Nanobody designs against an actinomycete phasin family protein

Target sequence: MADAKTTAQNVTADLEATAGRIRELNEKLITAAKQNGNVSLDVYEKTLTDMLSFSQQAADSTQNEVISAITKAHSDYITSITKVFTGAARDALK

Starting nanobody (VHH) sequence: EVQLVESGGGLVQPGGSLRLSCVGSGRFFYDYPTGWYRQAPGQEPEFLARITLLGNTDYADSVKGRFTISRDLAKSTVYLQMDYLKPEDTAVYYCNAYNSYTGDEAWGQGTQVTVSS

Modelled complex:
Amino acid sequence: MADAKTTAQNVTADLEATAGRIRELNEKLITAAKQNGNVSLDVYEKTLTDMLSFSQQAADSTQNEVISAITKAHSDYITSITKVFTGAARDALK
Amino acid sequence: EVQLVESGGGLVQPGGSLRLSCVGSGRFFYDYPTGWYRQAPGQEPEFLARITLLGNTDYADSVKGRFTISRDLAKSTVYLQMDYLKPEDTAVYYCNAYNSYTGDEAWGQGTQVTVSS
Repeated sequence: MADAKTTAQNVTADLEATAGRIRELNEKLITAAKQNGNVSLDVYEKTLTDMLSFSQQAADSTQNEVISAITKAHSDYITSITKVFTGAARDALK
Repeated sequence: EVQLVESGGGLVQPGGSLRLSCVGSGRFFYDYPTGWYRQAPGQEPEFLARITLLGNTDYADSVKGRFTISRDLAKSTVYLQMDYLKPEDTAVYYCNAYNSYTGDEAWGQGTQVTVSS
């Protein structure tokens, strides 16, 4: 019969190695989740800036300086608030 | 096709400063978040800094407080200001742009930074 002390030491070493592999996998999964969040915020910012650019082009096409100026003021306000929001969201993902 | 060109590298003494430039074509940086990476011989590439479409910035802990990313959209240029340089900052520095919607990625050819007495 194999030495019980040697068998117990081998099982303990295997469990410790397995725990180490699980920790590494968990860290990789958390990192991937954070990266997905940053990608989603990038897509959100791109979508917003495209929509605001389109709205500005539509306003400019009226050739009415007042409409163009009001549109720009709204776009700047929305951009400023969104920058604060997405900045805070990215900090939370760190 | 997206083309990025880095410049501003060179030899500098410890404690010195350099400003790197990354020039892109046209209105490129209006559409792509942009960042800087570096790689020293025999080491894995290291993330340094990133600027988002709305202008938020993020830094690796190793360079936070010493490096500053900025941009001038009118000149289609992204900058990396590097202060208090150390010998361990010696590497080839690359700018990178990533389009999250398409997955497209562009890299420059790199600029060498050497910090030595």

The site on this phasin family protein is mostly helical. One stretch, from Val39 to Asp50, carries the charged Asp42, Glu45 and Lys46. A second runs from Thr79 to Arg90, with Lys94 in a loop beyond it. The starting nanobody binds in the model mainly through CDR2: its Leu53 and Leu54 lie against the target's Glu45 and neighboring side chains, and its Asn56 hydrogen-bonds to the target's Thr86 and Lys83 backbone. Binder Asp31, Arg50 and Asp58 form salt bridges with target Lys46, Asp42 and Lys94, respectively.

All structures here, and all verdicts on whether a change helps or hurts binding, come from computation and not from measurement. Residues are numbered sequentially along each chain, not by an antibody scheme. Changes are always in the binder, and each mutant is built on and compared with the reference, the best design up to that point.

1. Asp31Phe/Glu105Asp ranks far lower than the starting design, and the model cannot place it reliably on the target. Asp31 in CDR1 pairs with the target's Lys46, a salt bridge that phenylalanine cannot make. Glu105 in CDR3 has no lasting target contact, so the lost charge is the likelier cause, although the changes are not separated.

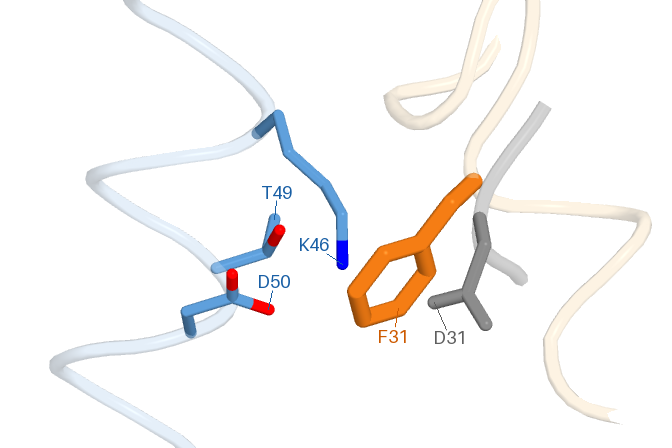
Asp31Phe, laid onto the reference pose, near target Lys46, Thr49 and Asp50, with the old side chain gray, the new one orange and target residues blue. The close-ups each come from a single predicted structure, whose polar contacts are dashed; only those that persist from model to model count as bonds in the text.

2. Pro33Ala is computed to be strongly unfavorable and leaves no dependable binding pose. Pro33 only grazes the target's Asp42, too little contact to explain the drop. Proline restricts the backbone, so it may hold CDR1 in a useful shape.

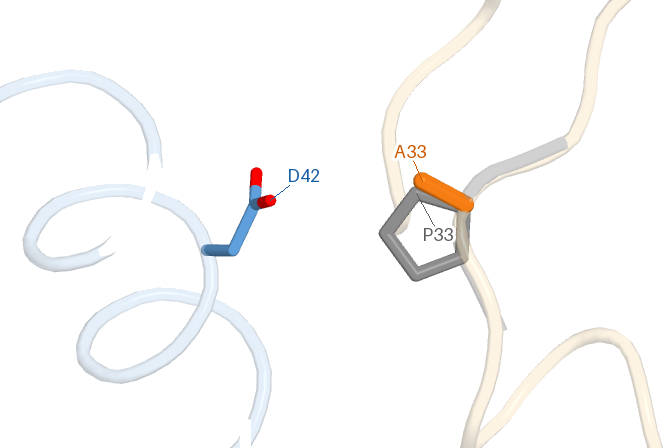
Pro33Ala beside target Asp42.

3. Phe29Ala/Leu54Ile ranks higher and becomes the reference. Position 29 makes no lasting contact with either side chain. Ile54 keeps leucine's packing against target Glu45, Thr82 and Lys83 and adds Thr79. Glu45 now hydrogen-bonds to the binder's Thr52 and to the backbone at 53 and 54, while binder Tyr101 meets target Val39. Binder Arg50 loses both its bridge to Asp42 and its unfavorable proximity to Arg90, and Asp31 stops packing on Lys46. CDR2 appears to settle around Glu45, but either change could be responsible.

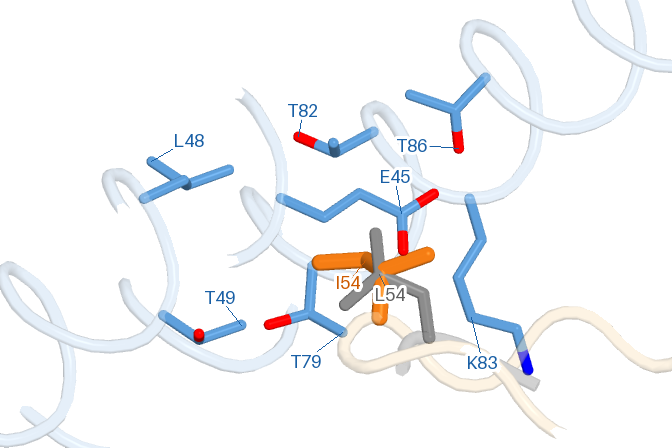
Leu54Ile among target Glu45, Thr79, Thr82 and Lys83.

4. Tyr101Trp is expected to be a stronger binder and is carried forward. In CDR3, the tyrosine rests on the target's Val39 and Val43, whereas tryptophan covers Asp42, Val43 and Lys46. The broader ring probably buries more of the helix face, including the aliphatic part of the lysine. Binder Asn56 no longer packs against Lys83.

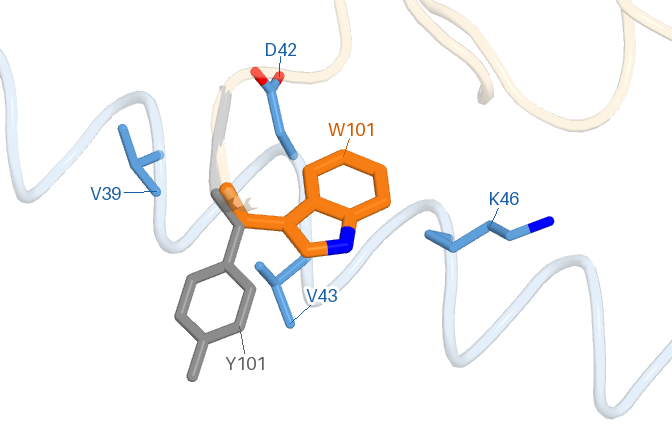
Tyr101Trp with target Val39, Asp42, Val43 and Lys46.

5. Asp31Val/Asp58Glu is predicted to be very harmful, and its position on the target is uncertain. Valine removes the salt bridge to target Lys46, and glutamate lengthens the side chain that pairs with target Lys94. Either could matter, but this mutant shares the loss of Asp31 with mutant 1.

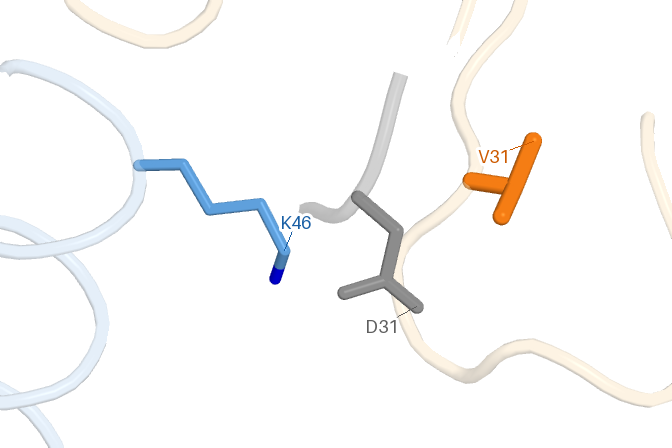
Asp31Val next to target Lys46.

6. Gly55Tyr ranks lower. The CDR2 glycine only brushes the target's Lys83, and tyrosine packs against it, but the backbone hydrogen bonds from binder residues 53 and 54 to Glu45 disappear. Glycine allows backbone angles that other residues resist, and the loop may rely on that freedom.

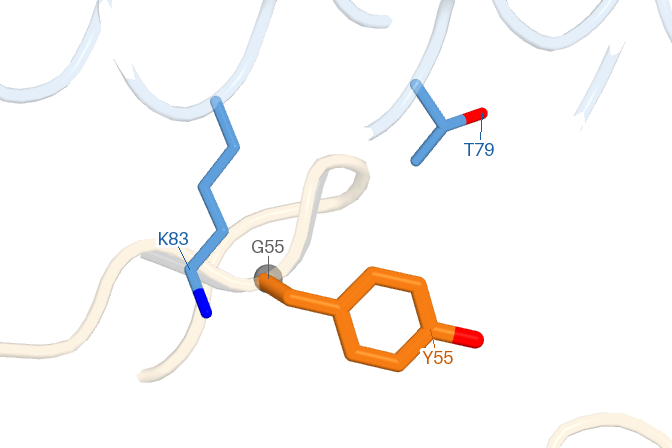
Gly55Tyr near target Thr79 and Lys83.

7. Asn99Arg is computed to be favorable and joins the reference. Neither side chain at this CDR3 position has a persistent target contact, and the rest of the interface is unchanged, so the contacts do not explain the gain. An effect on loop shape or overall charge is possible.

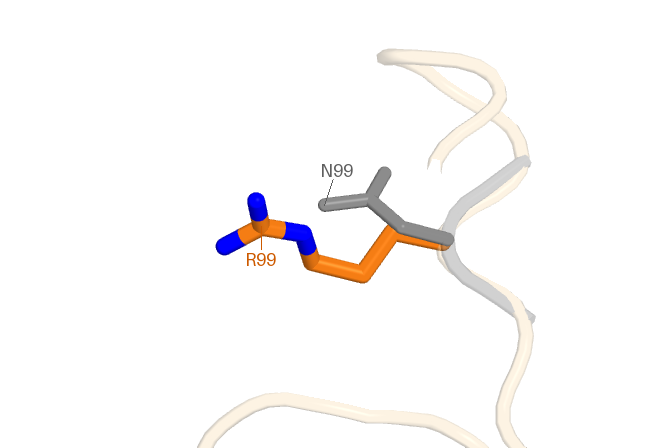
Asn99Arg, with no target residue close enough to draw.

8. Thr52Asn is expected to be a much weaker binder. Asparagine keeps threonine's hydrogen bond to target Glu45 but not its packing against Arg90. The backbone bonds from binder residues 53 and 54 to Glu45 also go, as does one from Asn56 to the target's Gly87 backbone, although Asn56 regains its packing on Lys83. A polar partner for Glu45 is evidently not enough to seat the loop.

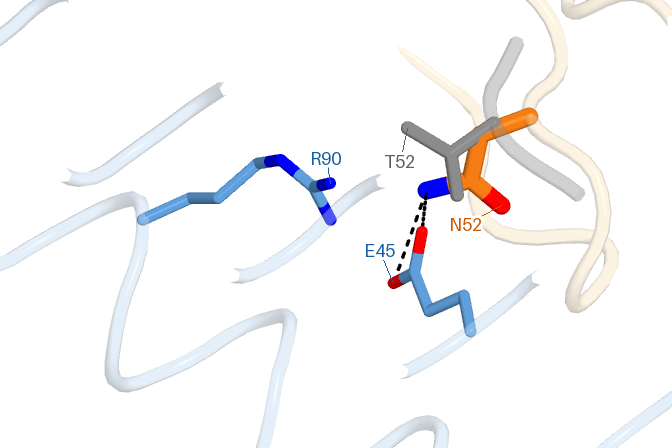
Thr52Asn with target Glu45 and Arg90.

9. Gly55Tyr, now on the reference containing Arg99, is again predicted to be harmful. The ring lies on target Lys83 as before, but this time the casualty is the packing of binder Thr52 against Arg90, while binder Tyr30 gains a backbone hydrogen bond to Lys46. In both backgrounds the tyrosine costs a contact elsewhere in CDR2, which suggests that it distorts the loop.

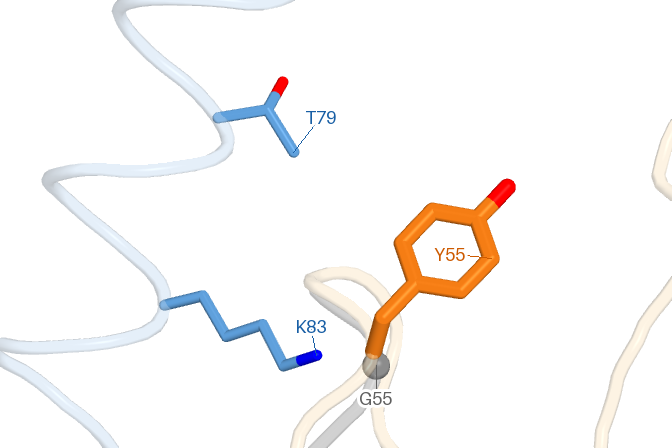
Gly55Tyr in the Arg99 background, near target Thr79 and Lys83.

10. Thr52Gln/Leu53Glu ranks much lower. Gln52 still packs against target Arg90 but does not hydrogen-bond to Glu45. Glu53 keeps leucine's packing on Lys46 and adds a salt bridge to it, yet the backbone bonds from 53 and 54 to Glu45 are lost, along with the Asn56 bond to Gly87. An acid near the target's Asp42 and Glu45 may be poorly tolerated, though the glutamine could equally be at fault.

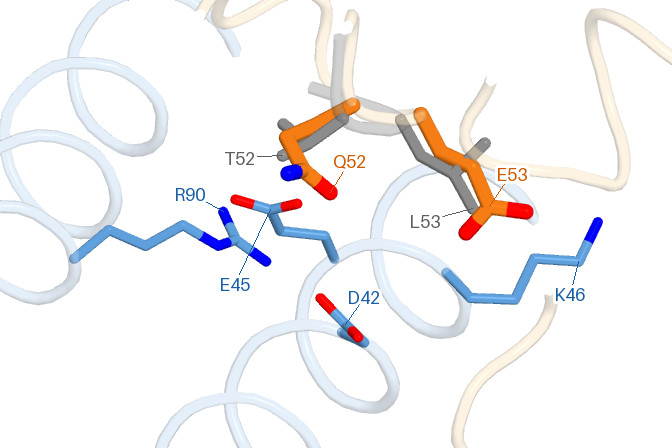
Thr52Gln/Leu53Glu with target Asp42, Glu45, Lys46 and Arg90.

11. Leu53Phe/Asp58Thr is computed to be highly unfavorable. Phenylalanine spreads over target Asp42, Glu45 and Lys46 but gives up the backbone bond to Glu45, and threonine abandons the salt bridge to Lys94. Binder Asn56 loses its bond to Gly87. A new bond from binder Tyr30 to the Thr49 backbone and relief of the repulsion between Asp31 and target Asp50 do not compensate. The cost cannot be divided between the changes.

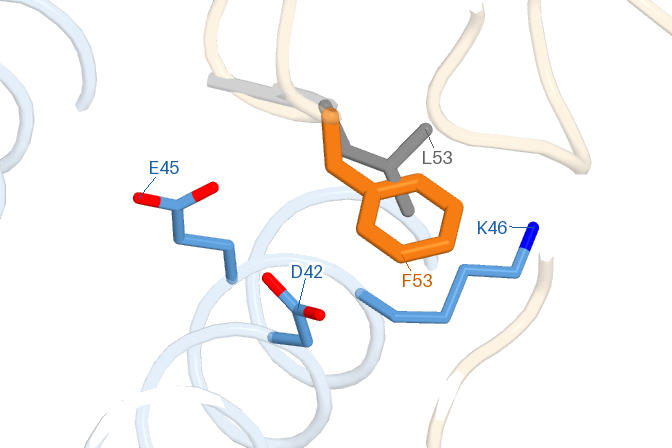
Leu53Phe against target Asp42, Glu45 and Lys46.

12. Gly55Ser/Ser100Gly is expected to be a weaker binder. Ser55, like glycine, hardly reaches the target's Lys83. In CDR3, Gly100 loses serine's hydrogen bond to target Asp42 and only skims Val39, while binder Pro33 now packs on Asp42. The missing hydrogen bond is a plausible cause, as is the loss of glycine at 55.

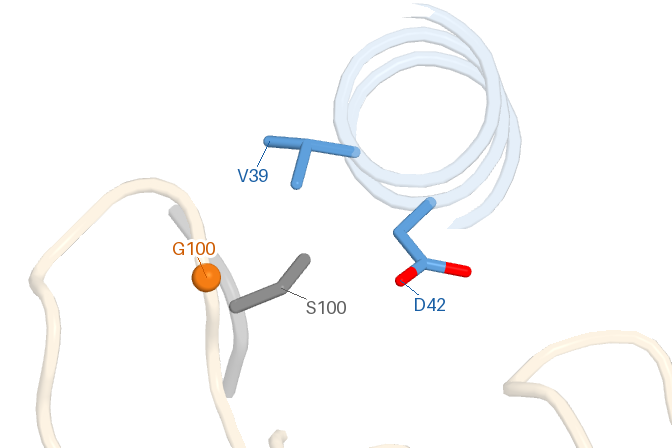
Ser100Gly near target Val39 and Asp42.

13. Ile54Leu is predicted to be harmless, ranking about level with the reference, which keeps isoleucine. Leucine preserves the backbone bond to target Glu45 and most of the packing, exchanging Thr79 for Leu48. Binder Leu53 adds packing on Glu45, and Asn56 trades its bond to Gly87 for one to Glu45. Either aliphatic side chain seems to fit, which cautions against crediting Ile54 alone for mutant 3.

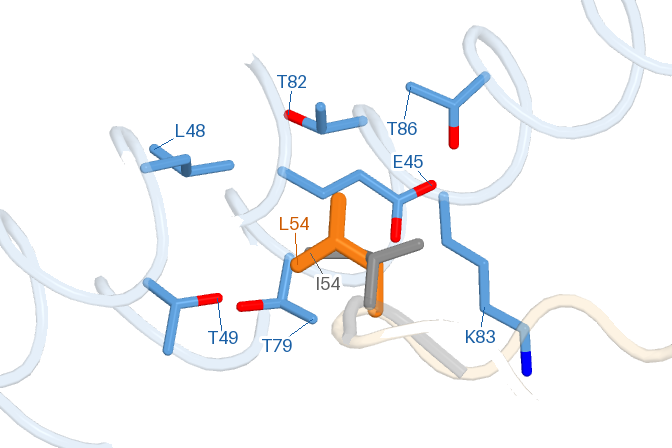
Ile54Leu among target Glu45, Leu48, Thr79, Thr82 and Lys83.

14. Thr52Gly/Ile54Leu ranks far below the reference. Leu54 packs extensively, but Gly52 holds neither target Glu45 nor Arg90, and the backbone bonds from 53 and 54 to Glu45 vanish. Binder Asn56 gains a bond to Glu45 and packing on Lys83 while losing its bond to the Lys83 backbone. Since Ile54Leu alone is neutral, removing the side chain at 52 is the probable cause.

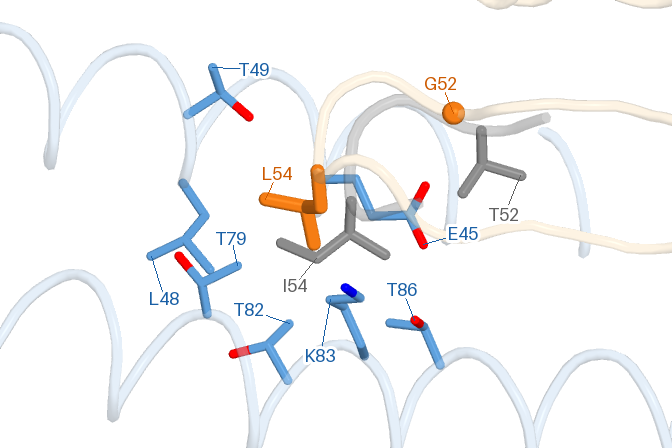
Thr52Gly/Ile54Leu with target Glu45, Leu48, Thr82 and Lys83.

15. Tyr30His/Thr52Tyr is predicted to be helpful and becomes the reference. Position 30 only grazes target Lys46 either way. Tyr52 drops the hydrogen bond to Glu45 but packs against Arg90, and an aromatic ring is a good partner for arginine. Binder Leu53 loses its backbone bond to Glu45, and Asn56 exchanges its Gly87 bond for packing on Lys83. Unlike the mutants with Asn, Gln or Gly at 52, this one keeps the Ile54 backbone bond to Glu45. That may matter, although His30 could also contribute.

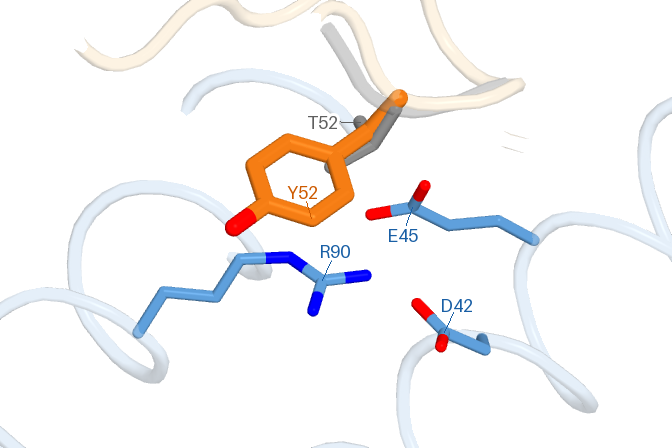
Thr52Tyr with target Asp42, Glu45 and Arg90.

16. Asn56Pro/Ser100Asp is computed to be severely unfavorable, with no well-defined complex. Proline cannot reproduce asparagine's hydrogen bonds to the target's Thr86 and Lys83 backbone, and it constrains CDR2. Aspartate puts a negative charge where serine bonds to the target's Asp42. Either change could account for the result.

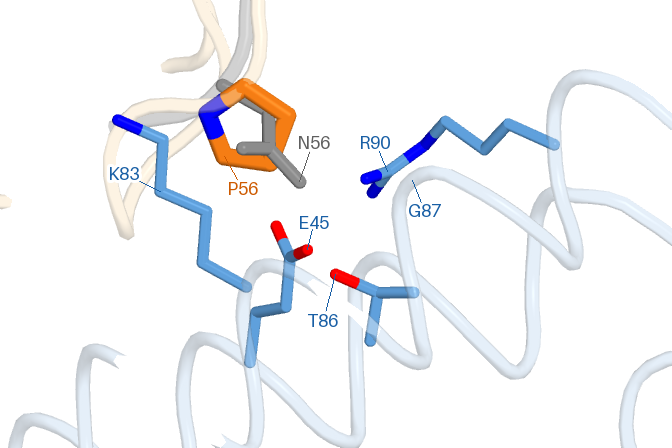
Asn56Pro near target Lys83, Thr86, Gly87 and Arg90.

17. Tyr52Thr/Trp101Phe ranks lower. Threonine restores the hydrogen bonds from 52 and the Leu53 backbone to target Glu45, and phenylalanine touches the same Asp42, Val43 and Lys46 as tryptophan. No lost contact accounts for the decline, but the smaller side chains may bury less surface.

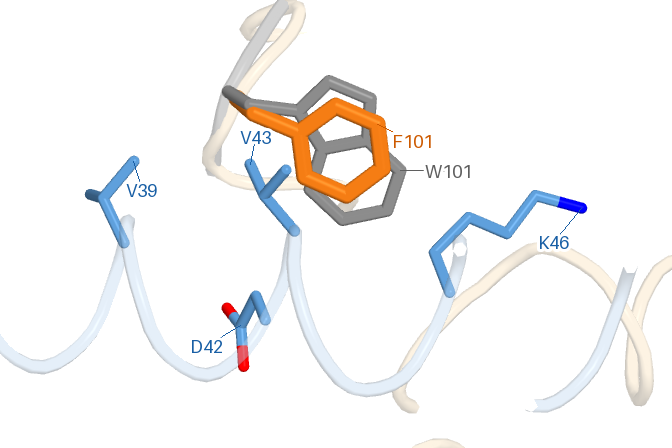
Trp101Phe with target Val39, Asp42, Val43 and Lys46.

18. Ile54Tyr is expected to be a far weaker binder, and no reliable pose emerges. Isoleucine sits between the two helical stretches, against target Glu45, Thr79, Thr82 and Lys83. A space that accepts isoleucine or leucine is probably too tight for a long, rigid ring.

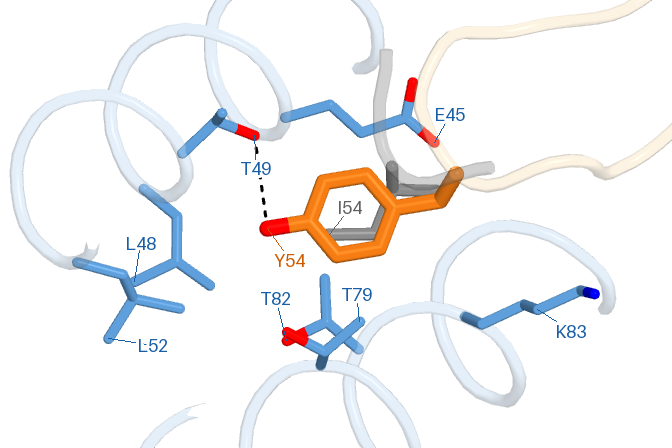
Ile54Tyr among target Glu45, Leu48, Thr79, Thr82 and Lys83.

19. Trp101Phe alone is predicted to be very harmful, leaving the binder's placement unresolved. This points to the importance of tryptophan's broad contact with target Asp42, Val43 and Lys46. The same change costs less in mutant 17, perhaps because the extra Glu45 hydrogen bonds that come with Thr52 help hold the pose.

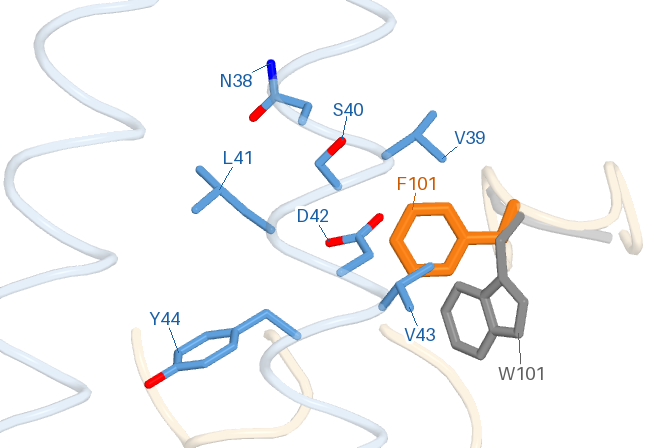
Trp101Phe, laid onto the reference pose, near target Val39, Asp42 and Val43.

The best design overall is mutant 15, which carries Phe29Ala/Tyr30His/Thr52Tyr/Leu54Ile/Asn99Arg/Tyr101Trp. It ranks far higher than the start, and its interface is predicted with confidence.

Final sequence: EVQLVESGGGLVQPGGSLRLSCVGSGRFAHDYPTGWYRQAPGQEPEFLARIYLIGNTDYADSVKGRFTISRDLAKSTVYLQMDYLKPEDTAVYYCNAYRSWTGDEAWGQGTQVTVSS

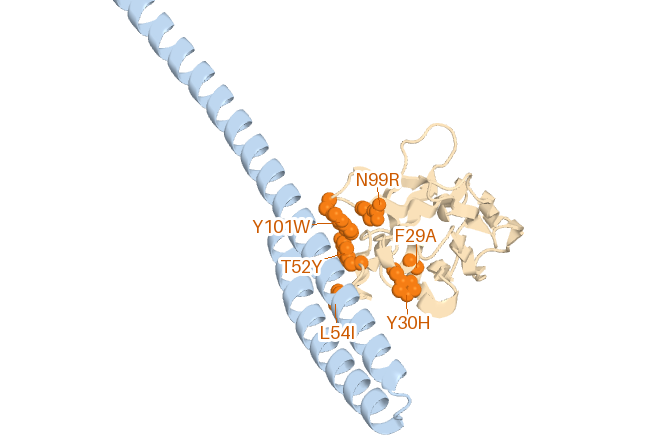
The final complex, with the target pale blue, the binder pale orange and side chains that differ from the start as orange spheres.

Against this target, the predictions favor an interface carried by CDR2 and supported by CDR3. Binder position 54 suits isoleucine or leucine, packed between the helical stretches with its backbone bonded to target Glu45. Position 52 does best with tyrosine or threonine, both of which pack on Arg90 while preserving that bond. At 101, tryptophan is preferred to tyrosine or phenylalanine for covering Asp42, Val43 and Lys46. Pro33 and Gly55 appear to maintain loop shape, and Arg99 is favored without a visible contact.

The predictions also favor keeping Leu53 against target Lys46, the acids Asp31 and Asp58 opposite Lys46 and Lys94, Asn56 bonded to Lys83 and Thr86, and Ser100 bonded to Asp42, although these positions were changed only in pairs with others. They argue against tyrosine at 54 or 55, Asn, Gln or Gly at 52, a hydrophobic residue at 31, and added contacts that come at the expense of the Glu45 bond to the backbone of residue 54.